Side-chain swaps in a nanobody modelled against a polymerase nucleotidyl transferase domain

The target is a protein containing a polymerase nucleotidyl transferase domain. Its site comprises neighbouring strands and the adjoining loops and helical turns. All structures and binding effects described here are computed rather than measured.

Target sequence: MGEQASHLLFETNSDICLNVSSNHFVATLPPPPQGDLYQCAIFLHEELNKAQVPYYFCGGFACINVGMTARTTSDIDIAVPNHHGYNTLLGILSQPPFIQDSTGTLPKDSYYFYVESKDNFVEVDGIIAGFMAFPSIDDATIVQVGKPPGMQLNFLEPAGLLRLKLSGWANQTRRTGPKRAGDMSDITSIRDLLISNEVKMDLKGLKSDMANGLRDWVREFKDLQKWQMLDKNFKG

Starting nanobody sequence: EVQLVESGGGLVQAGGSLRLFCAASGFLSSDTYGAWLRQAPGKRREWVALINPGGNTQYADSVKDRFTISRDNAKNTVSLQMNSLKPEDTAIYFCARFKIKKKVLWGQGTQVTVSS

Folding the sequences together gives this model.
């Protein structure tokens, strides 16, 4: 079987070959960034913990922090467990220091966090975990950023972020719109991070939109061989 | 170049009221926010009230139903009516005016002291 190299990475055990145990991917994390996004994330962490609402960061903010994407973002995406958790999050976002903006053209309000030390605004978007492609809190594998015993922020792990980005790539409006460049950077960086850490991923078994997104990606960029480094059984 | 000047601070007994005023030295467009923040000794500056360009308001839980923020666009002012004052409301109160994603303008602050 052409899996000998990947099998040797895992000491000849099938569980090891998948490298998907609940704690198998713990990134060696840089010190917390000294920026406006991190100040907002710390505030959200503290408020959600007080309310006993579990969460994970995802989207571009997470891709930068745990996916090593070399780009910037101005937004934080945060997933919470259910409608009760979401209403709790909205309660936090509807009070100072958050600024609720009802004047936009969107069907929902926008929420901003003001970072006084940077004189800058961070937009926050809440997501219900378990909805669409976002894993439930119970199903998500979480990477914590920060050093014990200090504060540790909860992020969706890189393979989970890649699945979300591939699901988004299936959306033709999104991949041809203003999000295209960021999504390309995130997918490339996370894939290459997983390859460089010899992490394997079940690409053959991806669900509908994730599978469609990967197929559309490989069709456009002609890079099947790189993806086969994550899953040698993936055929395109 | 536009400066904000707070006034109306002072000493008041618990249960009393004060009204703070924030005046701008120059033009501020009607699409600006108004806000009041406070800083108690040894604490970080905290937001207590906001008013958006349309007149909608947001309040910290600690002051909700006791404080009222208002604006007068003709006079280019933002006010904070503070009722049922408590000793824990003692702080330097700062006015802020801003547009989303633009530089925030700050006042120099006015002292409010609530004695028991």
């Amino acid at each position: 079987m052409g899996e000998q190299a990947s099998h040797l990475l895992f000491e000849t055990n099938s569980d090891i070959c998948l490298n998907v145990s609940s704690n198998h991917f713990v990134a060696t994390l840089p010190p917390p960034p000294q920026g406006d996004l991190y100040q907002c994330a710390i505030f959200l962490h503290e408020e959600l913990n007080k309310a006993q609402v579990p969460y994970y960061f995802c989207g571009g903010f997470a891709c930068i922090n745990v996916g090593m994407t070399a780009r910037t973002t101005s937004d934080i995406d945060i997933a919470v467990p259910n409608h009760h958790g979401y209403n709790t999050l909205l309660g936090i976002l509807s009070q100072p220091p958050f600024i609720q903006d009802s004047t936009g053209t969107l069907p929902k309000d926008s929420y901003y966090f003001y970072v006084e030390s940077k004189d800058n605004f961070v937009e926050v978007d809440g997501i219900i975990a378990g909805f669409m492609a976002f894993p439930s809190i119970d199903d998500a594998t979480i990477v914590q950023v920060g050093k014990p015993p200090g504060m540790q922020l909860n992020f969706l792990e890189p393979a989970g972020l890649l699945r979300l980005k591939l699901s988004g790539w299936a959306n033709q409006t999104r991949r041809t719109g203003p999000k295209r460049a960021g999504d390309m950077s995130d997918i490339t960086s996370i894939r290459d991070l997983l390859i460089s850490n010899e992490v394997k991923m079940d690409l053959k078994g991806l669900k509908s939109d994730m599978a469609n997104g990967l197929r559309d990606w490989v069709r456009e960029f002609k890079d099947l061989q790189k993806w086969q480094m994550l899953d040698k059984n993936f055929k395109g | 170049e536009v400066q904000l000047v707070e006034s109306g601070g002072g000493l008041v007994q618990a249960g009393g009221s004060l009204r703070l005023f924030c005046a701008a030295s120059g033009f501020l467009s009607s699409d600006t926010y108004g806000a009041w923040l406070r800083q108690a000794p040894g604490k970080r500056r905290e937001w207590v009230a906001l008013i958006n360009p349309g007149g909608n308001t947001q309040y910290a839980d600690s002051v909700k139903d006791r404080f009222t923020i208002s604006r007068d666009n003709a006079k280019n002012t933002v006010s904070l009516q503070m009722n049922s004052l408590k000793p824990e409301d003692t702080a330097i109160y700062f006015c802020a005016r801003f547009k989303i994603k633009k530089k925030v303008l700050w006042g120099q602050g006015t002292q409010v002291t609530v004695s028991s």

Numbering is sequential along each chain, not by an antibody scheme. Every swap is in the 116-residue nanobody, and each mutant is compared with the template, the best design so far.

The first mutant changes CDR2 tyrosine 59 to phenylalanine. The tyrosine only grazes target Gln95 and Pro96. The swap is thought to leave the nanobody about as able to bind, and the template stands. Phenylalanine makes the same faint contacts, suggesting that the hydroxyl contributes little.

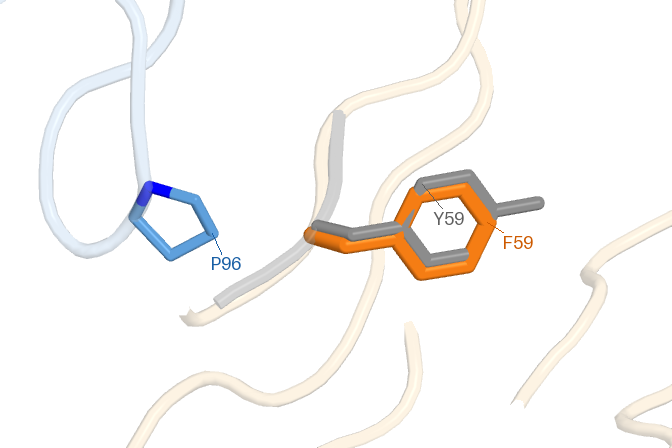
Tyrosine 59 to phenylalanine near target Pro96, with the old side chain gray, the new one orange and target residues blue. Dashes in these pictures mark polar contacts in a single prediction; only those that persist from model to model count as bonds in the text.

The next mutant combines tyrosine 59 to glycine with CDR3 isoleucine 100 to lysine. The isoleucine rests against target Ile99, Tyr112 and Phe121. Modelled with the target, this mutant is seemingly a weaker binder and is discarded. No reliable binding geometry emerges. A charge on that hydrophobic patch may be costly, although glycine could also loosen the backbone.

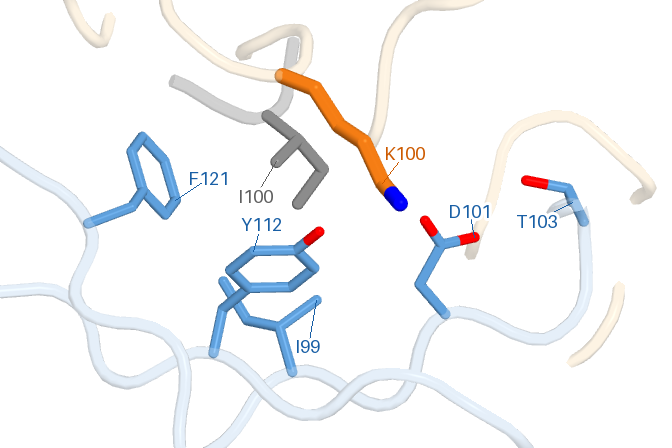
Isoleucine 100 to lysine, laid onto the template's pose, with target Ile99, Asp101, Thr103, Tyr112 and Phe121.

Isoleucine 100 to valine is paired with lysine 102 to arginine, also in CDR3. The isoleucine covers the hydrophobic patch, while the lysine brushes target Asp119 and Phe121. The predicted verdict is an impaired binder, so neither swap is kept. The complex cannot be placed with confidence. Valine, one carbon shorter, may fill the space less well, but arginine's share is unknown.

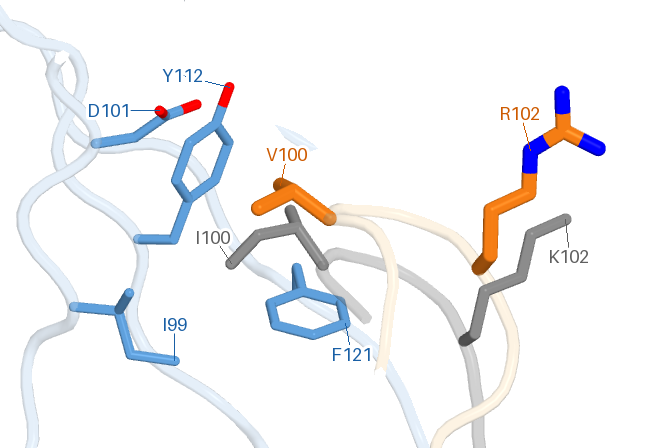
Isoleucine 100 to valine and lysine 102 to arginine, with target Ile99, Asp101, Tyr112 and Phe121.

Another CDR3 mutant changes phenylalanine 98 to leucine and valine 104 to glutamate. The phenylalanine contacts target Ile99 and Phe121. The valine lies against target Tyr114 and Phe121, and its backbone hydrogen-bonds to target Asp119. The pair is expected to leave the nanobody less able to bind and is dropped. Its placement is uncertain. Plausibly, leucine covers less surface, or glutamate sits badly between aromatic rings and near an aspartate.

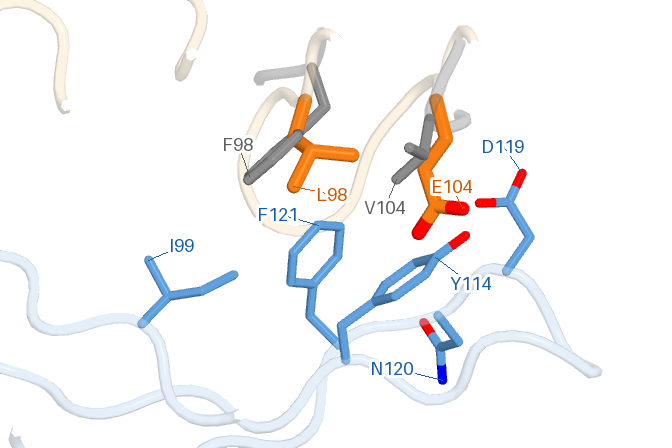
Valine 104 to glutamate and phenylalanine 98 to leucine, laid onto the template's pose, with target Ile99, Tyr114, Asp119, Asn120 and Phe121.

In CDR2, asparagine 52 to glutamine replaces a residue in marginal contact with target Thr103. The modelled mutant is seemingly a stronger binder and becomes the template. Glutamine hydrogen-bonds to the backbone of target Gln100 and Ser102, and to the serine's side chain. Its extra methylene probably brings the amide within easier reach of these partners.

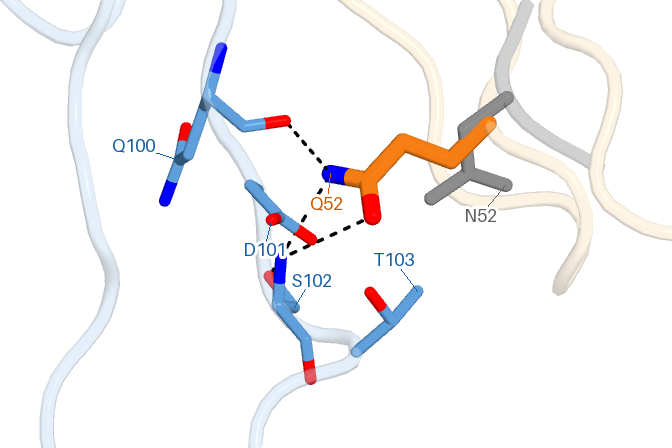
Asparagine 52 to glutamine, with target Gln100, Asp101, Ser102 and Thr103.

CDR1 tyrosine 33 to phenylalanine is combined with phenylalanine 98 to leucine. The tyrosine touches target Ile99 and hydrogen-bonds to target Asp101, while the phenylalanine spans target Ile99 and Phe121. The computed verdict is an impaired binder, and the template is retained. Phe33 touches both its partners without the hydrogen bond, and Leu98 reaches only Phe121. Nanobody Gln58 and Lys103 also lose contact with target Pro96 and Asp119, respectively. Thinner packing at position 98 may be responsible, though the swaps are not separated.

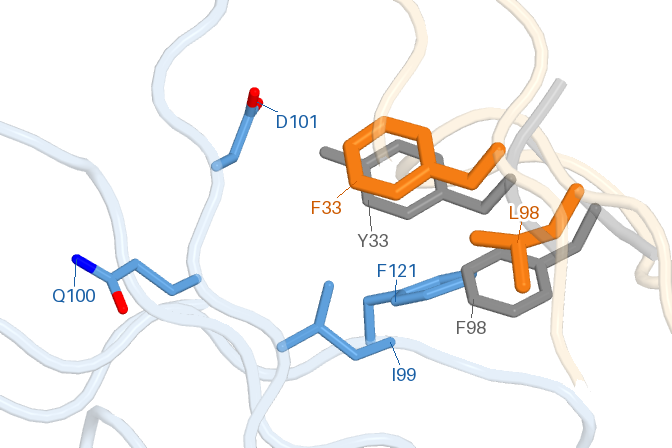
Tyrosine 33 to phenylalanine and phenylalanine 98 to leucine, with target Ile99, Gln100, Asp101 and Phe121.

CDR1 threonine 32 to tyrosine accompanies glutamine 52 to asparagine. The threonine has no consistent partner, whereas the glutamine bonds to target Gln100 and Ser102. This mutant is thought to be less able to bind and is set aside. Tyr32 finds no steady partner either, and Asn52 merely skims target Thr103, so the lost hydrogen bonds are the likelier cause.

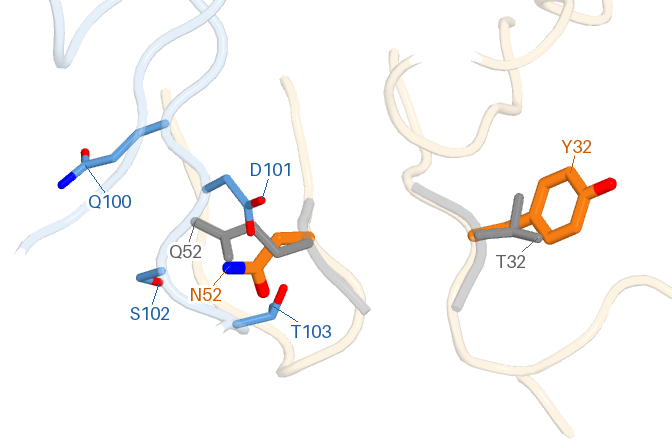
Glutamine 52 to asparagine and threonine 32 to tyrosine, with target Gln100, Asp101, Ser102 and Thr103.

The following mutant joins isoleucine 100 to phenylalanine with valine 104 to glutamate. In this template the isoleucine meets target Tyr112 and Phe121, and the valine keeps its contacts with target Tyr114, Phe121 and Asp119. In the model it is seemingly a much weaker binder, and both swaps are dropped. No dependable arrangement is found. The larger ring may crowd the patch, and the carboxylate may be poorly accommodated beside it.

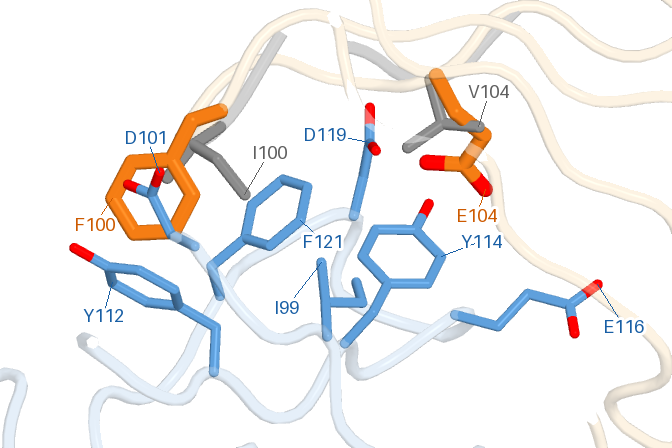
Isoleucine 100 to phenylalanine and valine 104 to glutamate, laid onto the template's pose, with target Ile99, Asp101, Tyr112, Tyr114, Glu116, Asp119 and Phe121.

In CDR2, leucine 50 to isoleucine is made together with tyrosine 59 to aspartate. The leucine sits against target Pro96 and Ile99, and the tyrosine grazes target Gln95 and Pro96. The predicted verdict is an improved binder, and both swaps enter the template. Each new residue has the same partners as before, so the contacts neither explain the gain nor assign it to one swap.

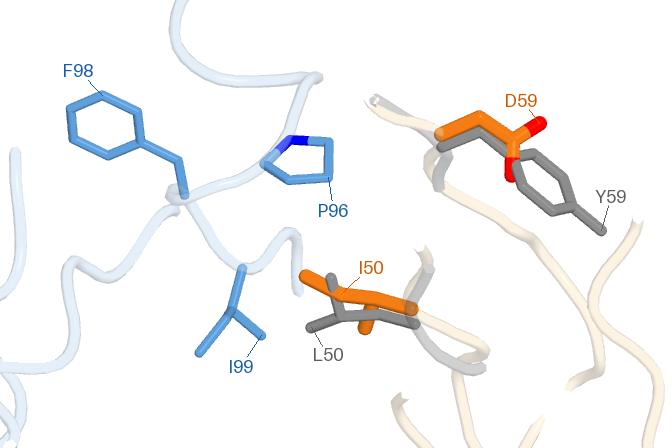
Leucine 50 to isoleucine and tyrosine 59 to aspartate, with target Pro96, Phe98 and Ile99.

Isoleucine 100 to threonine alters only the residue lying against target Tyr112 and Phe121. The swap is expected to leave the nanobody far less able to bind and is not kept. The binding geometry becomes uncertain. Threonine retains the branch but is smaller and polar, which suggests that these rings need a closely fitting hydrophobic partner.

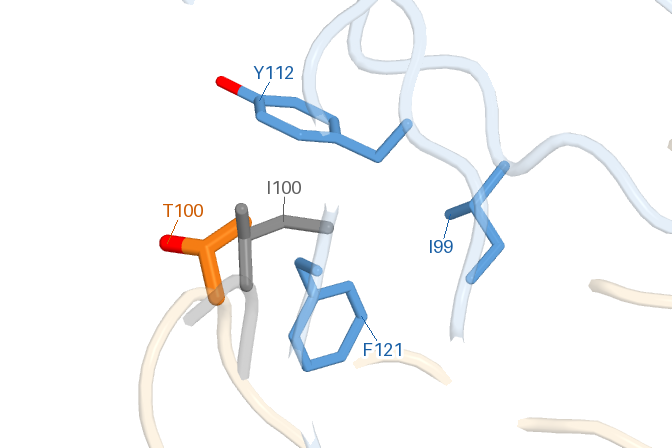
Isoleucine 100 to threonine, laid onto the template's pose, with target Ile99, Tyr112 and Phe121.

Tyrosine 33 to phenylalanine is now paired with CDR2 glycine 54 to asparagine. Here the tyrosine touches target Ile99 and hydrogen-bonds to target Asp101 and the Gln100 backbone, while the glycine has no stable contact. The modelled mutant is seemingly a stronger binder and takes over as the template. Phe33 lies against target Ile99 and Asp101, and Asn54 hydrogen-bonds to target Ser102 and touches Thr103. Nanobody Asn56 gains a bond to the same serine, and Gln52 gains contact with target Asp101. This polar network may outweigh the lost hydroxyl, although neither swap is tested alone.

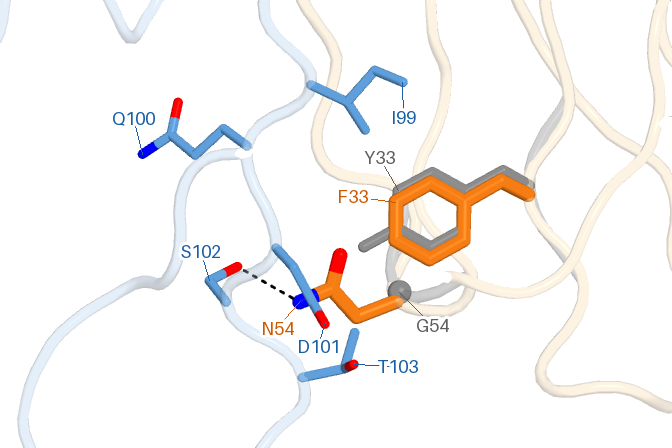
Tyrosine 33 to phenylalanine and glycine 54 to asparagine, with target Ile99, Gln100, Asp101, Ser102 and Thr103.

Asparagine 54 to phenylalanine comes with phenylalanine 98 to serine. The asparagine engages target Ser102 and Thr103, and the phenylalanine covers target Ile99 and Phe121. The computed verdict is a severely impaired binder, so the template stays. No convincing complex forms in the model. One swap removes a hydrogen-bonding amide and the other a large hydrophobic surface, and either could matter.

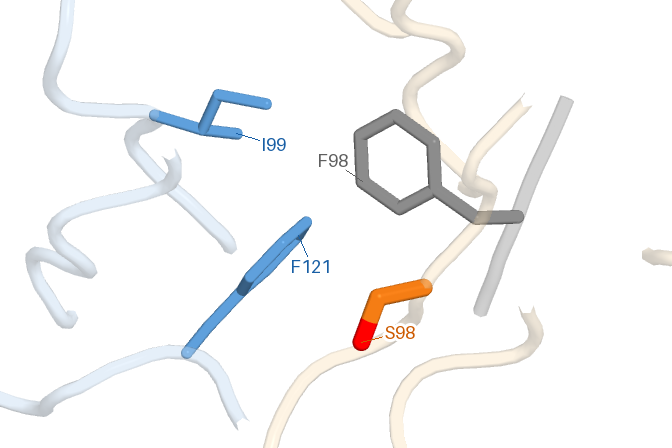
Phenylalanine 98 to serine, with target Ile99 and Phe121.

Phenylalanine 98 to isoleucine is combined with isoleucine 100 to leucine. Both original residues touch target Phe121, the former also reaching Ile99 and the latter Tyr112. The mutant is thought to be less able to bind and is discarded. Those contacts persist, and Leu100 adds target Ile99 and Asp101. Nanobody Lys101 gains target Tyr112, while Trp47 loses target Ile99. The contacts do not explain the decline, though side-chain shape may matter beyond hydrophobicity.

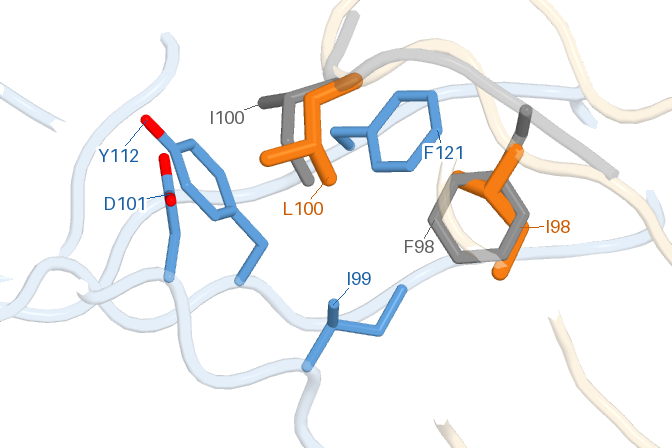
Isoleucine 100 to leucine and phenylalanine 98 to isoleucine, with target Ile99, Asp101, Tyr112 and Phe121.

Glutamine 52 to asparagine is paired with lysine 102 to arginine. The glutamine bonds to target Gln100 and Ser102 and touches Asp101, while the lysine skirts target Asp119 and Phe121. Modelled with the target, the mutant is seemingly a weaker binder and is not adopted. Asn52 keeps the hydrogen bonds this time but trades target Asp101 for Thr103, and Arg102 remains peripheral. The shorter amide may fit less comfortably, but the contacts give no clear explanation.

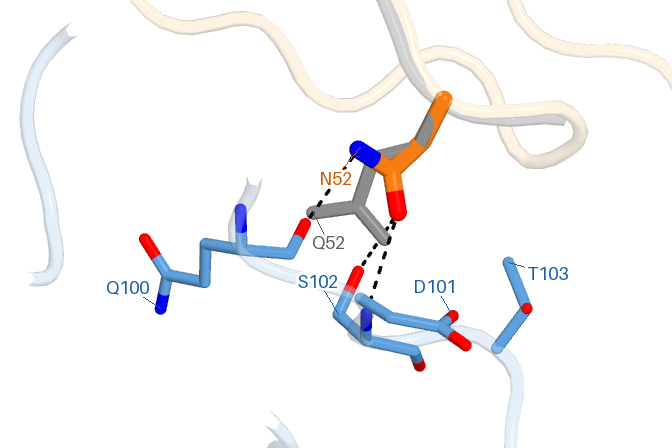
Glutamine 52 to asparagine, with target Gln100, Asp101, Ser102 and Thr103.

The best design overall carries Phe33, Ile50, Gln52, Asn54 and Asp59. It has a confidently modelled interface and is predicted to bind far better than the starting nanobody.

Final nanobody sequence: EVQLVESGGGLVQAGGSLRLFCAASGFLSSDTFGAWLRQAPGKRREWVAIIQPNGNTQDADSVKDRFTISRDNAKNTVSLQMNSLKPEDTAIYFCARFKIKKKVLWGQGTQVTVSS

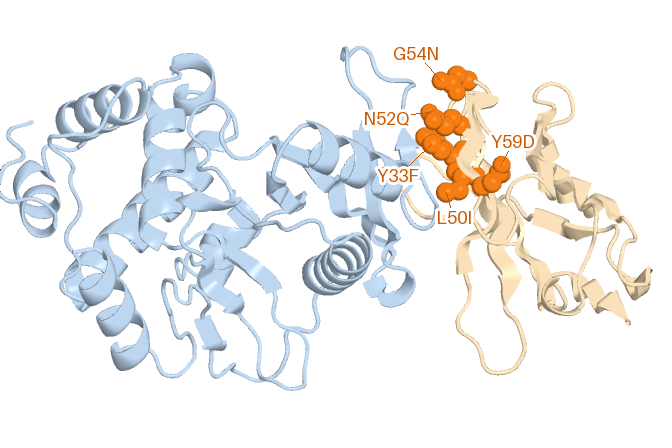
The whole final complex, with the target pale blue, the nanobody pale orange and side chains that differ from the start as orange spheres.

The predictions favor hydrophobic cover for target Pro96, Pro97, Ile99, Tyr112, Tyr114 and Phe121. The nanobody supplies it through aromatic rings at positions 33, 47 and 98 and branched aliphatic side chains at 50, 100 and 104. Beside this patch, they favor amides, with Gln52, Asn54, Asn56 and Gln58 hydrogen-bonding to target Ser94, Phe98, Gln100 and Ser102, largely through the target's backbone. Nanobody Arg45 and Lys101 form salt bridges with target Glu116 and Glu123, although neither is varied here. Position 59 appears not to need its tyrosine.

The predictions disfavor shortening nanobody Gln52, placing glutamate at 104, and replacing Phe98 or Ile100, even with other hydrophobic residues. Much of that evidence comes from paired swaps, and the firmest warning from a single swap is against a small polar side chain at position 100.